Q: What chemical problem does this site pose? The target is putative replication factor A protein 3 from Pulicidae, possibly one domain of it, and the binder is an antibody Fv.

Target: MTVKKANGAYMRTCNGMVSLTGLVNNVDSSGRYLNIETTDKINVKVVLNEPLSEALHGWVEIVGQPMGKDTINCSQYVIIQAEKDAEEFDVKAYNYLVHLLNNAHDAFLFEP

Starting design: VH: QVQLQQSDAELVKPGASVKISCKASGYTFTNYYMHWVKQKPEQGLEWIGYIYLGNGDTKYNEKFKGKATLTADKSSSTAYMQLNSLTSEDSAVYFCKMEPFDYWGQGTTLTVSS VL: DIVMTQSQKFMSTSLGNRVSVTCKASQNVNGFLAWFQQKPGQSPKTLIYSAKTRDSGVPDRFTGSGSGTDFTLTINNVQSEDLAEYFCQQSGSDPFTFGGGTKLEIK

Modelled complex:
């Protein structure tokens, strides 16, 4: 199963699992829907497998299947440790990486 | 170009069951969600639920649990909605909608009449 | 369930005018609000999703605005082909719910 790095715009064109990074806005009252703002400023609803019992803050990586243009079914998530408190996530670098990975031809080799 | 073709209009008697189909063509993958929507002139639109073609997972609007059953045939890329114990309140146009790509079927008119 | 209210059931306008269709949610939908256009005898078509994002191929004279519970679809320079019914839908909370619709008439 191949997982592509995406942002909000690219996710809308994907037909498979994506990795989507965003800043948590809130969690709904059920704890099952996480609202994030992607690196390209698009609100995405994240459908969680298990309800969150506590508030979630900061930057997260979501791995999941797009369910709609603004909705992703989350298989797993990772809290990005580098953004404790008012940490700055480099959204420009992330969006550039997404651009390269999804517009580069097969000959482009890229190692994280 | 993706197209969703729904089965023909149905005229059925109260108490019967009906199975409406929605076939996707022009798209060969099964990693999509098929939603179903009911439209009545006086009630507008109601969301029924969805099925994920990849594994058959379903989610229902609680109002339609027991009324509607969503299934799919992965090999033919066809989603089905069965409506049970039909009454006149089930008379409506029913649409399928593919997500995330946002394609709609043409609608299937169901008339329940004695 | 979140109730979506479109207070105007009918609107009438002239070609070239600007019209605004409103939609109010009974509680915050976190910006997960879509606008659909349905022409007579046709399936719905998505115009706007995420409150403000225009769907592919939709003319830029259609704009979405609003946040929280109050949302507006604005149609600038109304054209004859804009004769349709317009629905809002929230997907911020289960079950997804639709507004009652606003029919736009062009004199």
């Amino acid at each position: 199963m191949t997982v592509k790095k995406a942002n909000g715009a690219y996710m809308r064109t994907c037909n498979g699992m994506v990795s989507l990074t965003g800043l948590v806005n809130n969690v709904d009252s059920s704890g099952r829907y996480l609202n994030i703002e992607t690196t390209d400023k698009i609100n995405v609803k994240v459908v969680l497998n298990e309800p969150l019992s506590e508030a979630l803050h900061g930057w997260v990586e979501i791995v999941g299947q797009p369910m709609g243009k603004d909705t992703i079914n989350c298989s797993q998530y990772v809290i990005i440790q580098a953004e404790k408190d008012a940490e700055e996530f480099d959204v420009k670098a992330y969006n550039y990486l997404v651009h390269l990975l999804n517009n580069a031809h097969d000959a482009f080799l890229f190692e994280p | 170009q993706v197209q969703l073709q729904q089965s023909d209009a149905e005229l059925v008697k109260p108490g019967a069951s009906v199975k409406i189909s929605c076939k996707a063509s022009g798209y060969t993958f099964t990693n999509y969600y098929m939603h179903w929507v009911k439209q009545k002139p006086e009630q507008g639109l109601e969301w029924i639920g969805y099925i994920y073609l990849g594994n058959g997972d379903t989610k229902y609007n609680e109002k339609f649990k027991g009324k509607a059953t969503l299934t799919a045939d992965k090999s033919s890329s066809t989603a089905y909605m069965q409506l049970n114990s039909l009454t006149s309140e089930d008379s409506a146009v029913y649409f399928c909608k593919m997500e995330p790509f946002d394609y709609w079927g043409q609608g299937t008119t169901l008339t329940v009449s004695s | 369930d979140i109730v979506m209210t479109q207070s105007q059931k009918f609107m009438s306008t002239s070609l070239g005018n600007r019209v605004s269709v409103t939609c109010k949610a009974s509680q915050n939908v976190n910006g997960f609000l879509a606008w659909f256009q349905q022409k007579p005898g046709q399936s719905p078509k998505t115009l706007i999703y995420s409150a403000k994002t225009r769907d592919s191929g939709v003319p830029d004279r259609f704009t979405g605005s609003g946040s929280g519970t109050d949302f507006t679809l604005t149609i600038n320079n109304v054209q004859s082909e804009d004769l349709a019914e317009y629905f809002c839908q929230q997907s911020g909370s289960d079950p997804f719910t639709f507004g009652g619709g606003t029919k736009l008439e062009i004199k």

A: The surface is mostly polar, with mixed charges, so a binder must replace the water it displaces with well-placed partners. Target R12, K45 and K69 are positive, D28 and D70 are negative, and M67 offers a nonpolar foothold. All structures and binding outcomes here are computed, not measured. Numbering is sequential along each chain, and each trial starts from the parent, the best design so far.

Q: Do VH F29N and VL Y49F, T53E and G92Q sacrifice binding strength?

A: No, predicted strength improves, and this becomes the parent. In CDR-L2, VL T53 has no steady partner, whereas E53 forms a salt bridge with target R12. In CDR-L3, VL Q92 hydrogen-bonds to target N35, which glycine cannot reach. Framework VL F49 still lies against target R12 and K69, and VH 29 still only grazes target N15. The new polar pairs plausibly help, though no swap is isolated.

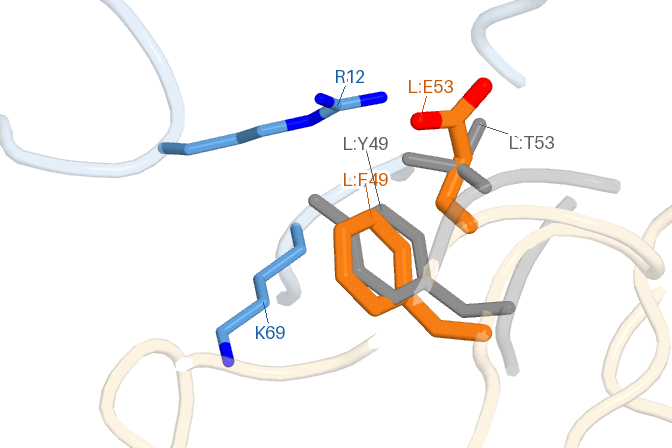
VL Y49F and T53E near target R12 and K69, with old side chains gray, new ones orange and target residues blue. Here and below, any dashes link polar atoms that lie close in one sampled model; the discussion ignores those that don't recur across predictions.

Q: With VH Y50K and P100Y and VL F32Y and S50Y, is affinity gained or lost?

A: Much is predicted lost, and no reliable pose emerges. In the parent, VH Y50 covers target M67, VH P100 meets target G68, and VL S50 hydrogen-bonds to target D70. VL F32 nestles among target N35, N43, V44, K45 and D70. Added bulk may crowd these close fits.

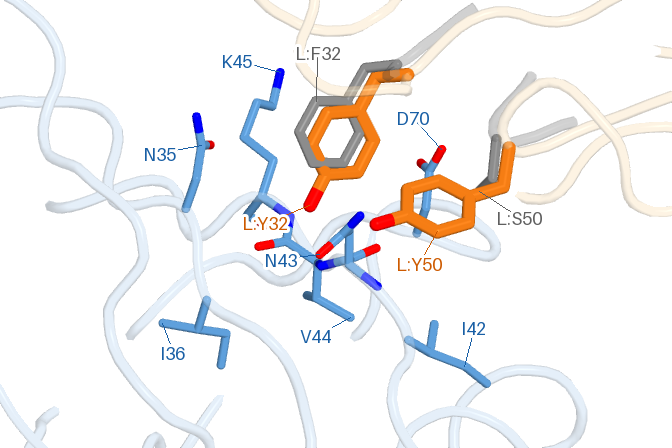
VL F32Y and S50Y on the parent's pose, near target N35, K45 and D70.

Q: True or false: VH N55D and P100F with VL E53H and Q92Y would boost affinity.

A: False; predicted affinity plunges, leaving the binding mode uncertain. VH N55 has no steady contact to lose, but the VL swaps remove the partners of target R12 and N35. A ring replacing CDR-H3's compact proline may also fit poorly against target G68.

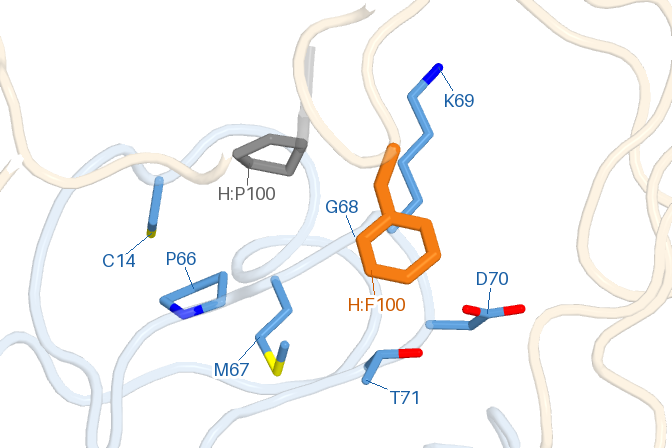
VH P100F on the parent's pose, beside target M67, G68 and K69.

Q: Tell me whether VL S91K and S93A affect binding.

A: They seem to: modelled binding weakens. VL 91 keeps its backbone hydrogen bond to target K45, and VL 93 only brushes the target either way. The contacts don't explain the loss, though lysine near target K45 could be repelled.

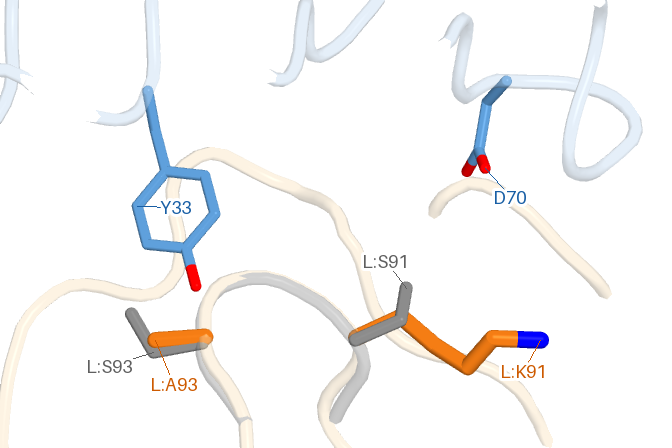
VL S91K and S93A with target Y33 and D70.

Q: What is the effect of VH Y33F and E99R?

A: Negative, strongly so in the prediction, with no trustworthy pose. In CDR-H1, VH Y33 rests on target Q65 and M67, while VH E99 skims target M67 and G68. Either the missing hydroxyl or a new positive charge near target K69 could be responsible.

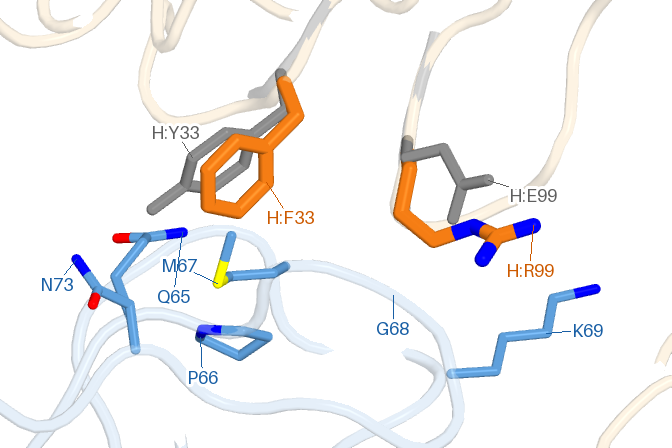
VH Y33F and E99R on the parent's pose, near target Q65, M67 and K69.

Q: Do VH L53P and VL F49Y, E53T and Q92G make the association less stable?

A: Yes, it is computed to be less stable. VL Y49 gains a hydrogen bond to target R12, but VL 53 loses its salt bridge there and VL 92 its bond to target N35. VH 53 has no steady contact either way. Restoring these starting VL residues seems to forfeit useful pairs, although the proline could contribute.

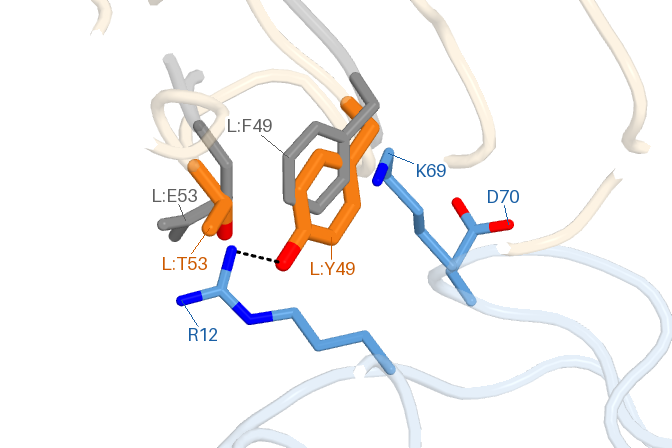
VL F49Y and E53T with target R12, K69 and D70.

Q: Is strength sacrificed by VH Y50T and Y52H with VL F32Y and E53Y?

A: Yes, heavily, according to the prediction, and the Fv cannot be placed reliably. CDR-H2's tyrosines cover target M67 and hydrogen-bond to target Q65, and smaller residues may not reach. The VL swaps add a hydroxyl to a closely surrounded ring and remove the acid facing target R12.

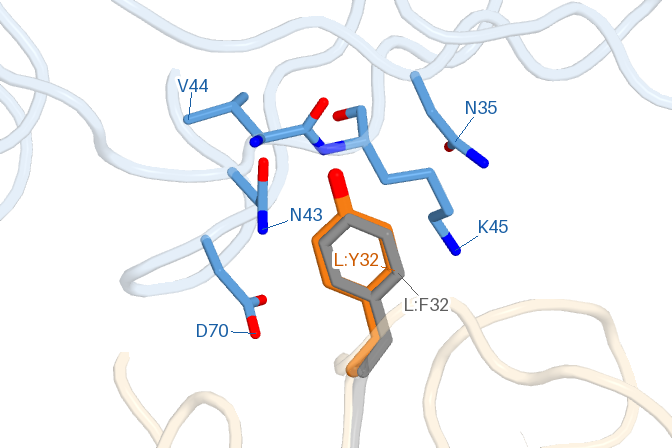
VL F32Y on the parent's pose, among target N35, N43, V44, K45 and D70.

Q: Does a variant with VH Y50M and E99F and VL N30H and D94F gain or lose affinity?

A: It is expected to lose a great deal, and its pose is unresolved. VH E99 and VL N30 make only glancing contacts in the parent. However, phenylalanine cannot reproduce VL D94's hydrogen bond to target Y33, and methionine lacks VH Y50's flat face for target M67.

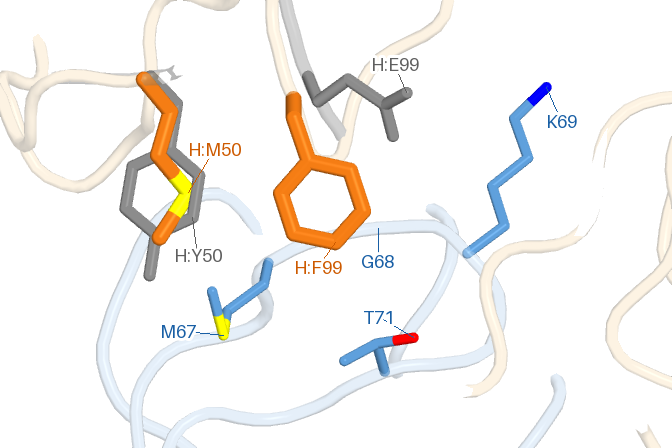
VH E99F and Y50M on the parent's pose, near target M67, G68 and K69.

Q: True or false: VH Y33L and VL F96Y would raise affinity.

A: False; computed affinity falls sharply and the pose shifts. VH L33 touches target M67 and G68 but no longer Q65. VL 96 goes from grazing target K45 to hydrogen-bonding with it, while VL D94 loses its bond to target Y33. One new bond may not repay a displaced interface.

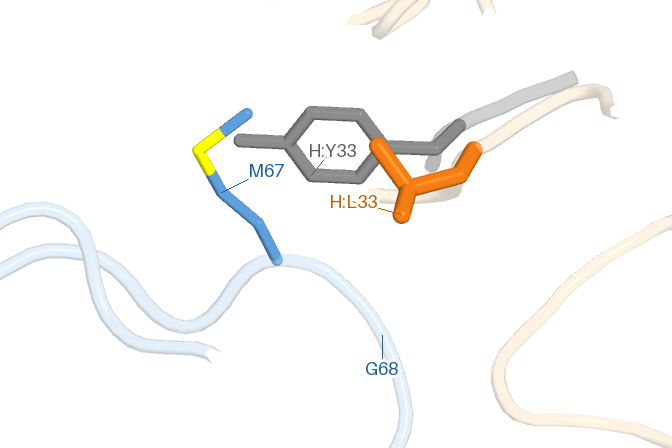
VH Y33L near target M67 and G68, with the parent laid onto the new pose.

Q: Do VH E99L and VL S50L, D94E and F96L affect binding?

A: They appear to: predicted binding weakens greatly, with no dependable pose. Leucine cannot supply VL S50's hydrogen bond to target D70, and a longer acid at VL 94 may overshoot target Y33. VH E99 and VL F96 make little contact but could support the loops.

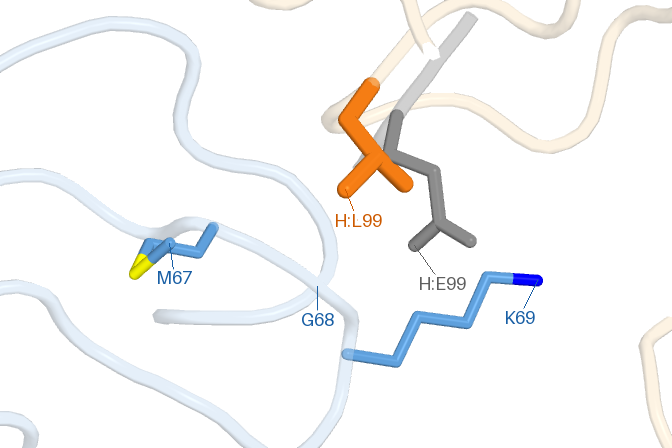
VH E99L on the parent's pose, near target M67, G68 and K69.

Q: What is the effect of VH F101E and VL S91T?

A: Positive, as modelled, and this becomes the parent. In CDR-H3, VH F101 leans on target N15, whereas E101 has no steady partner. VL T91 keeps the backbone bond to target K45, and VH P100 gains contact with target M67. The contacts leave the gain largely unexplained; the loops may simply settle better.

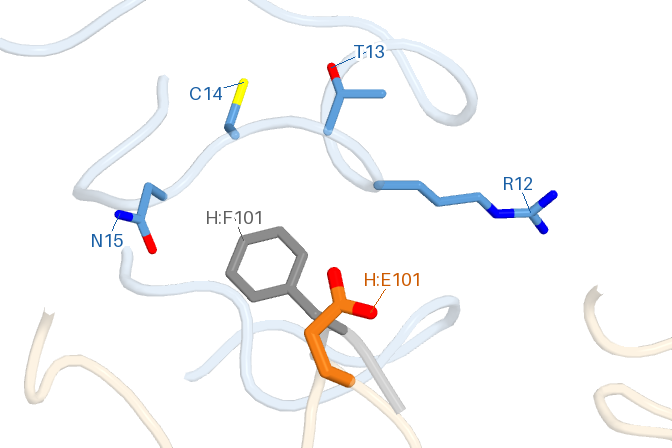
VH F101E near target R12, T13, C14 and N15.

Q: Do VH Y33R and Y50I with VL F32S and F49L destabilize the association?

A: Yes, severely in the prediction, and no convincing pose remains. Four rings go at once, including VH Y33, which in this parent also hydrogen-bonds to target N73. The replacements probably cannot match their broad coverage around target M67, K45 and R12.

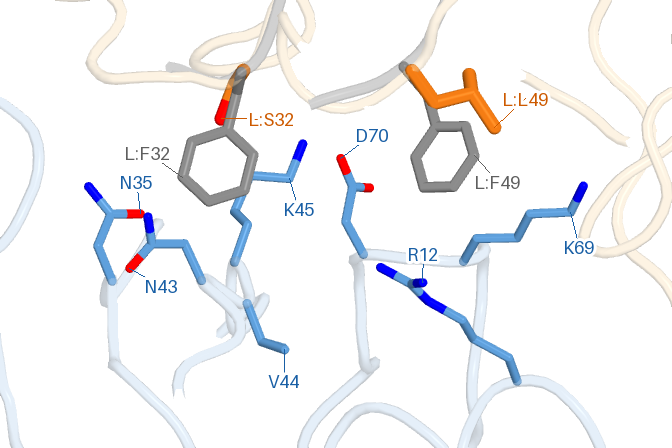
VL F32S and F49L on the parent's pose, near target R12, K45 and K69.

Q: Do VH N31R and VL F49I, D55H and T91K cost binding strength?

A: Yes, a great deal is predicted lost, and the Fv docks differently. VH 31 trades its bond to target N15's backbone for a salt bridge with target E54. VL 49 moves to target S29 and S30, VL 91 to target N26 and N35, and VL 55 loses its salt bridge with target K69. The new contacts apparently cannot replace the old.

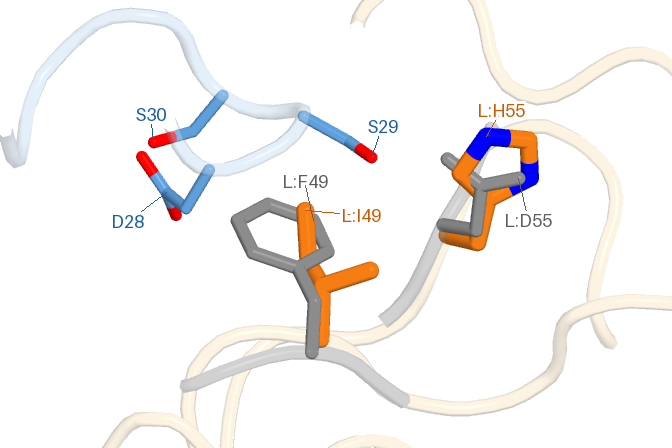
VL F49I and D55H with target D28, S29 and S30, the parent laid onto the new pose.

Q: Is affinity gained or lost with VH N29F and VL F49Y, T91S and F96Y?

A: It is lost, by a wide computed margin. The new tyrosines hydrogen-bond to target R12 and K45, and VL 91 keeps its backbone bond. But VH 29 now merely touches target N15 instead of hydrogen-bonding, and the bonds from VH Y33 to target N73 and VL N30 to target N26 disappear. The added hydroxyls may disturb more than they supply.

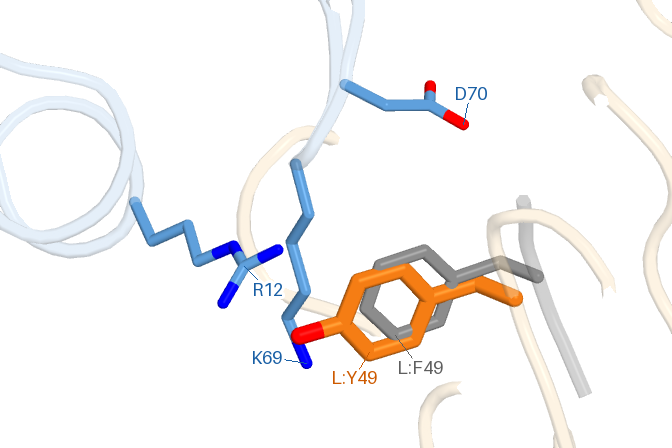
VL F49Y with target R12, K69 and D70.

Q: True or false: VH Y33R and Y50T with VL T91D and S93N would boost affinity.

A: False; expected affinity drops steeply, and the pose is doubtful. Both tyrosines against target M67 are gone, probably leaving it poorly covered. The VL swaps also alter CDR-L3, where T91 bonds to target K45 and S93 now bonds to target D28.

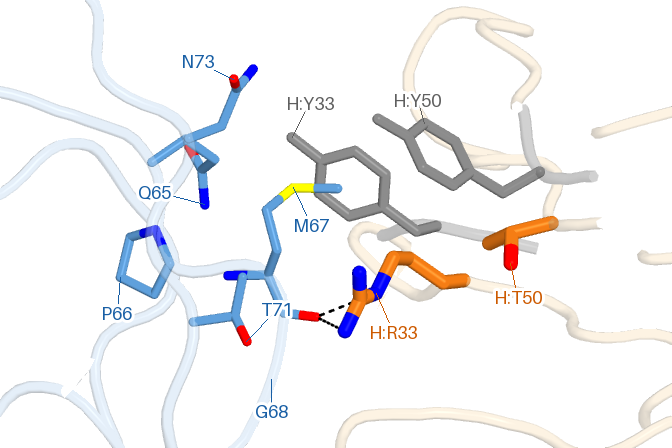
VH Y33R and Y50T near target Q65, M67 and N73.

Q: Tell me whether VL T91D and Q92G change binding.

A: They seem to: modelled binding is much weaker. VL D91 adds a salt bridge to its backbone bond with target K45. But VL G92 gives up glutamine's bond to target N35 and its packing on target D28, and VH Y52 leaves target Q65. The bridge may not offset those losses and the cost of stripping water from an acid.

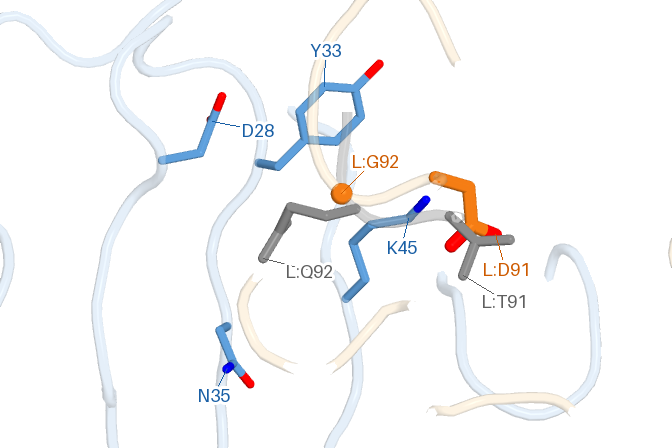
VL T91D and Q92G with target D28, Y33, N35 and K45.

Q: How do VH Y33E and VL F32G affect binding?

A: Negatively, with a large predicted loss and no credible pose. Glutamate puts charge where a ring covers target M67, and glycine empties the space beside target V44 and K45. Each chain probably loses an anchor.

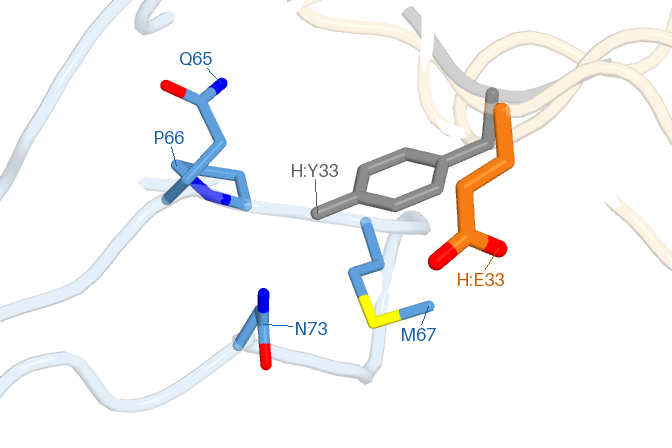
VH Y33E on the parent's pose, near target Q65, M67 and N73.

Q: Do VH Y33G and VL Q92Y make the association less stable?

A: Yes, predicted stability falls, though less drastically. VH G33 loses all steady contact, but VH Y52 picks up target M67 and N73, perhaps cushioning the loss, while giving up its bond to target Q65. VL Y92 stays against target D28 and hydrogen-bonds to target N26 instead of N35.

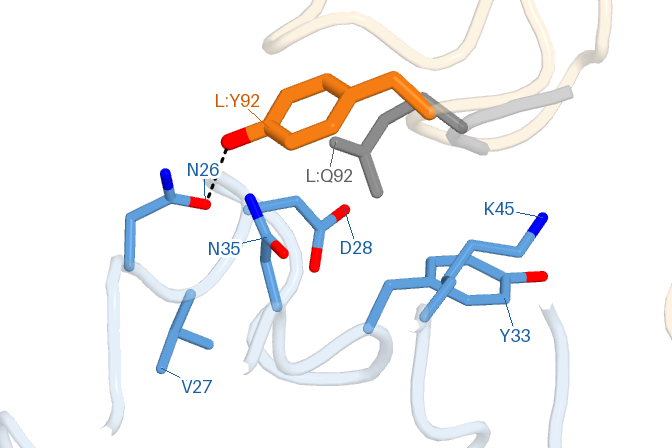
VL Q92Y with target N26, D28, Y33 and N35.

Q: Which design is best overall?

A: The one carrying VH F29N and F101E with VL Y49F, T53E, S91T and G92Q. It is predicted to bind far better than the start, with a confidently modelled interface.

Final design: VH: QVQLQQSDAELVKPGASVKISCKASGYTNTNYYMHWVKQKPEQGLEWIGYIYLGNGDTKYNEKFKGKATLTADKSSSTAYMQLNSLTSEDSAVYFCKMEPEDYWGQGTTLTVSS VL: DIVMTQSQKFMSTSLGNRVSVTCKASQNVNGFLAWFQQKPGQSPKTLIFSAKERDSGVPDRFTGSGSGTDFTLTINNVQSEDLAEYFCQQTQSDPFTFGGGTKLEIK

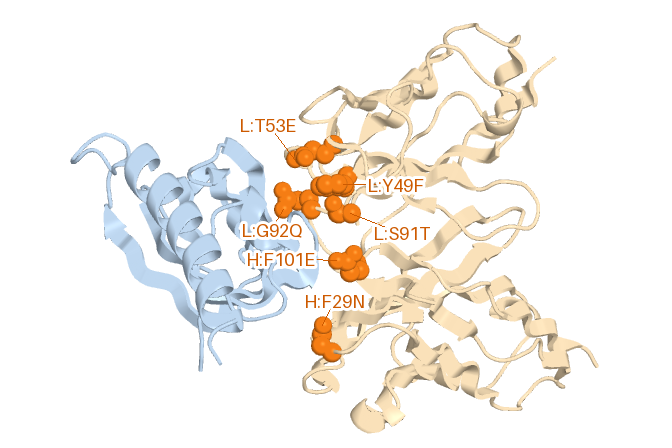
The final complex, with the target pale blue, the binder pale orange and side chains that differ from the start as orange spheres.

Q: What does this target want from a binder?

A: The predictions favor aromatic anchors surrounded by matched polar groups. That means tyrosines at VH 33, 50 and 52 around target M67 and Q65, compact VH P100 against target G68, and phenylalanines at VL 32 and 49. Acids at VL 53, 55 and 94 pair with target R12, K69 and R32. Neutral hydrogen-bonding side chains suit VH 29 and 31 by target N15, VL 50 by target D70, and VL 92 by target N35.

They disfavor replacing the anchors, putting charge at VL 91, tyrosine at VL 32 or 96, or bulky residues at VH 99 and 100. Because swaps always come in groups, these preferences are inferences, and an extra hydrogen bond or salt bridge does not guarantee better predicted binding.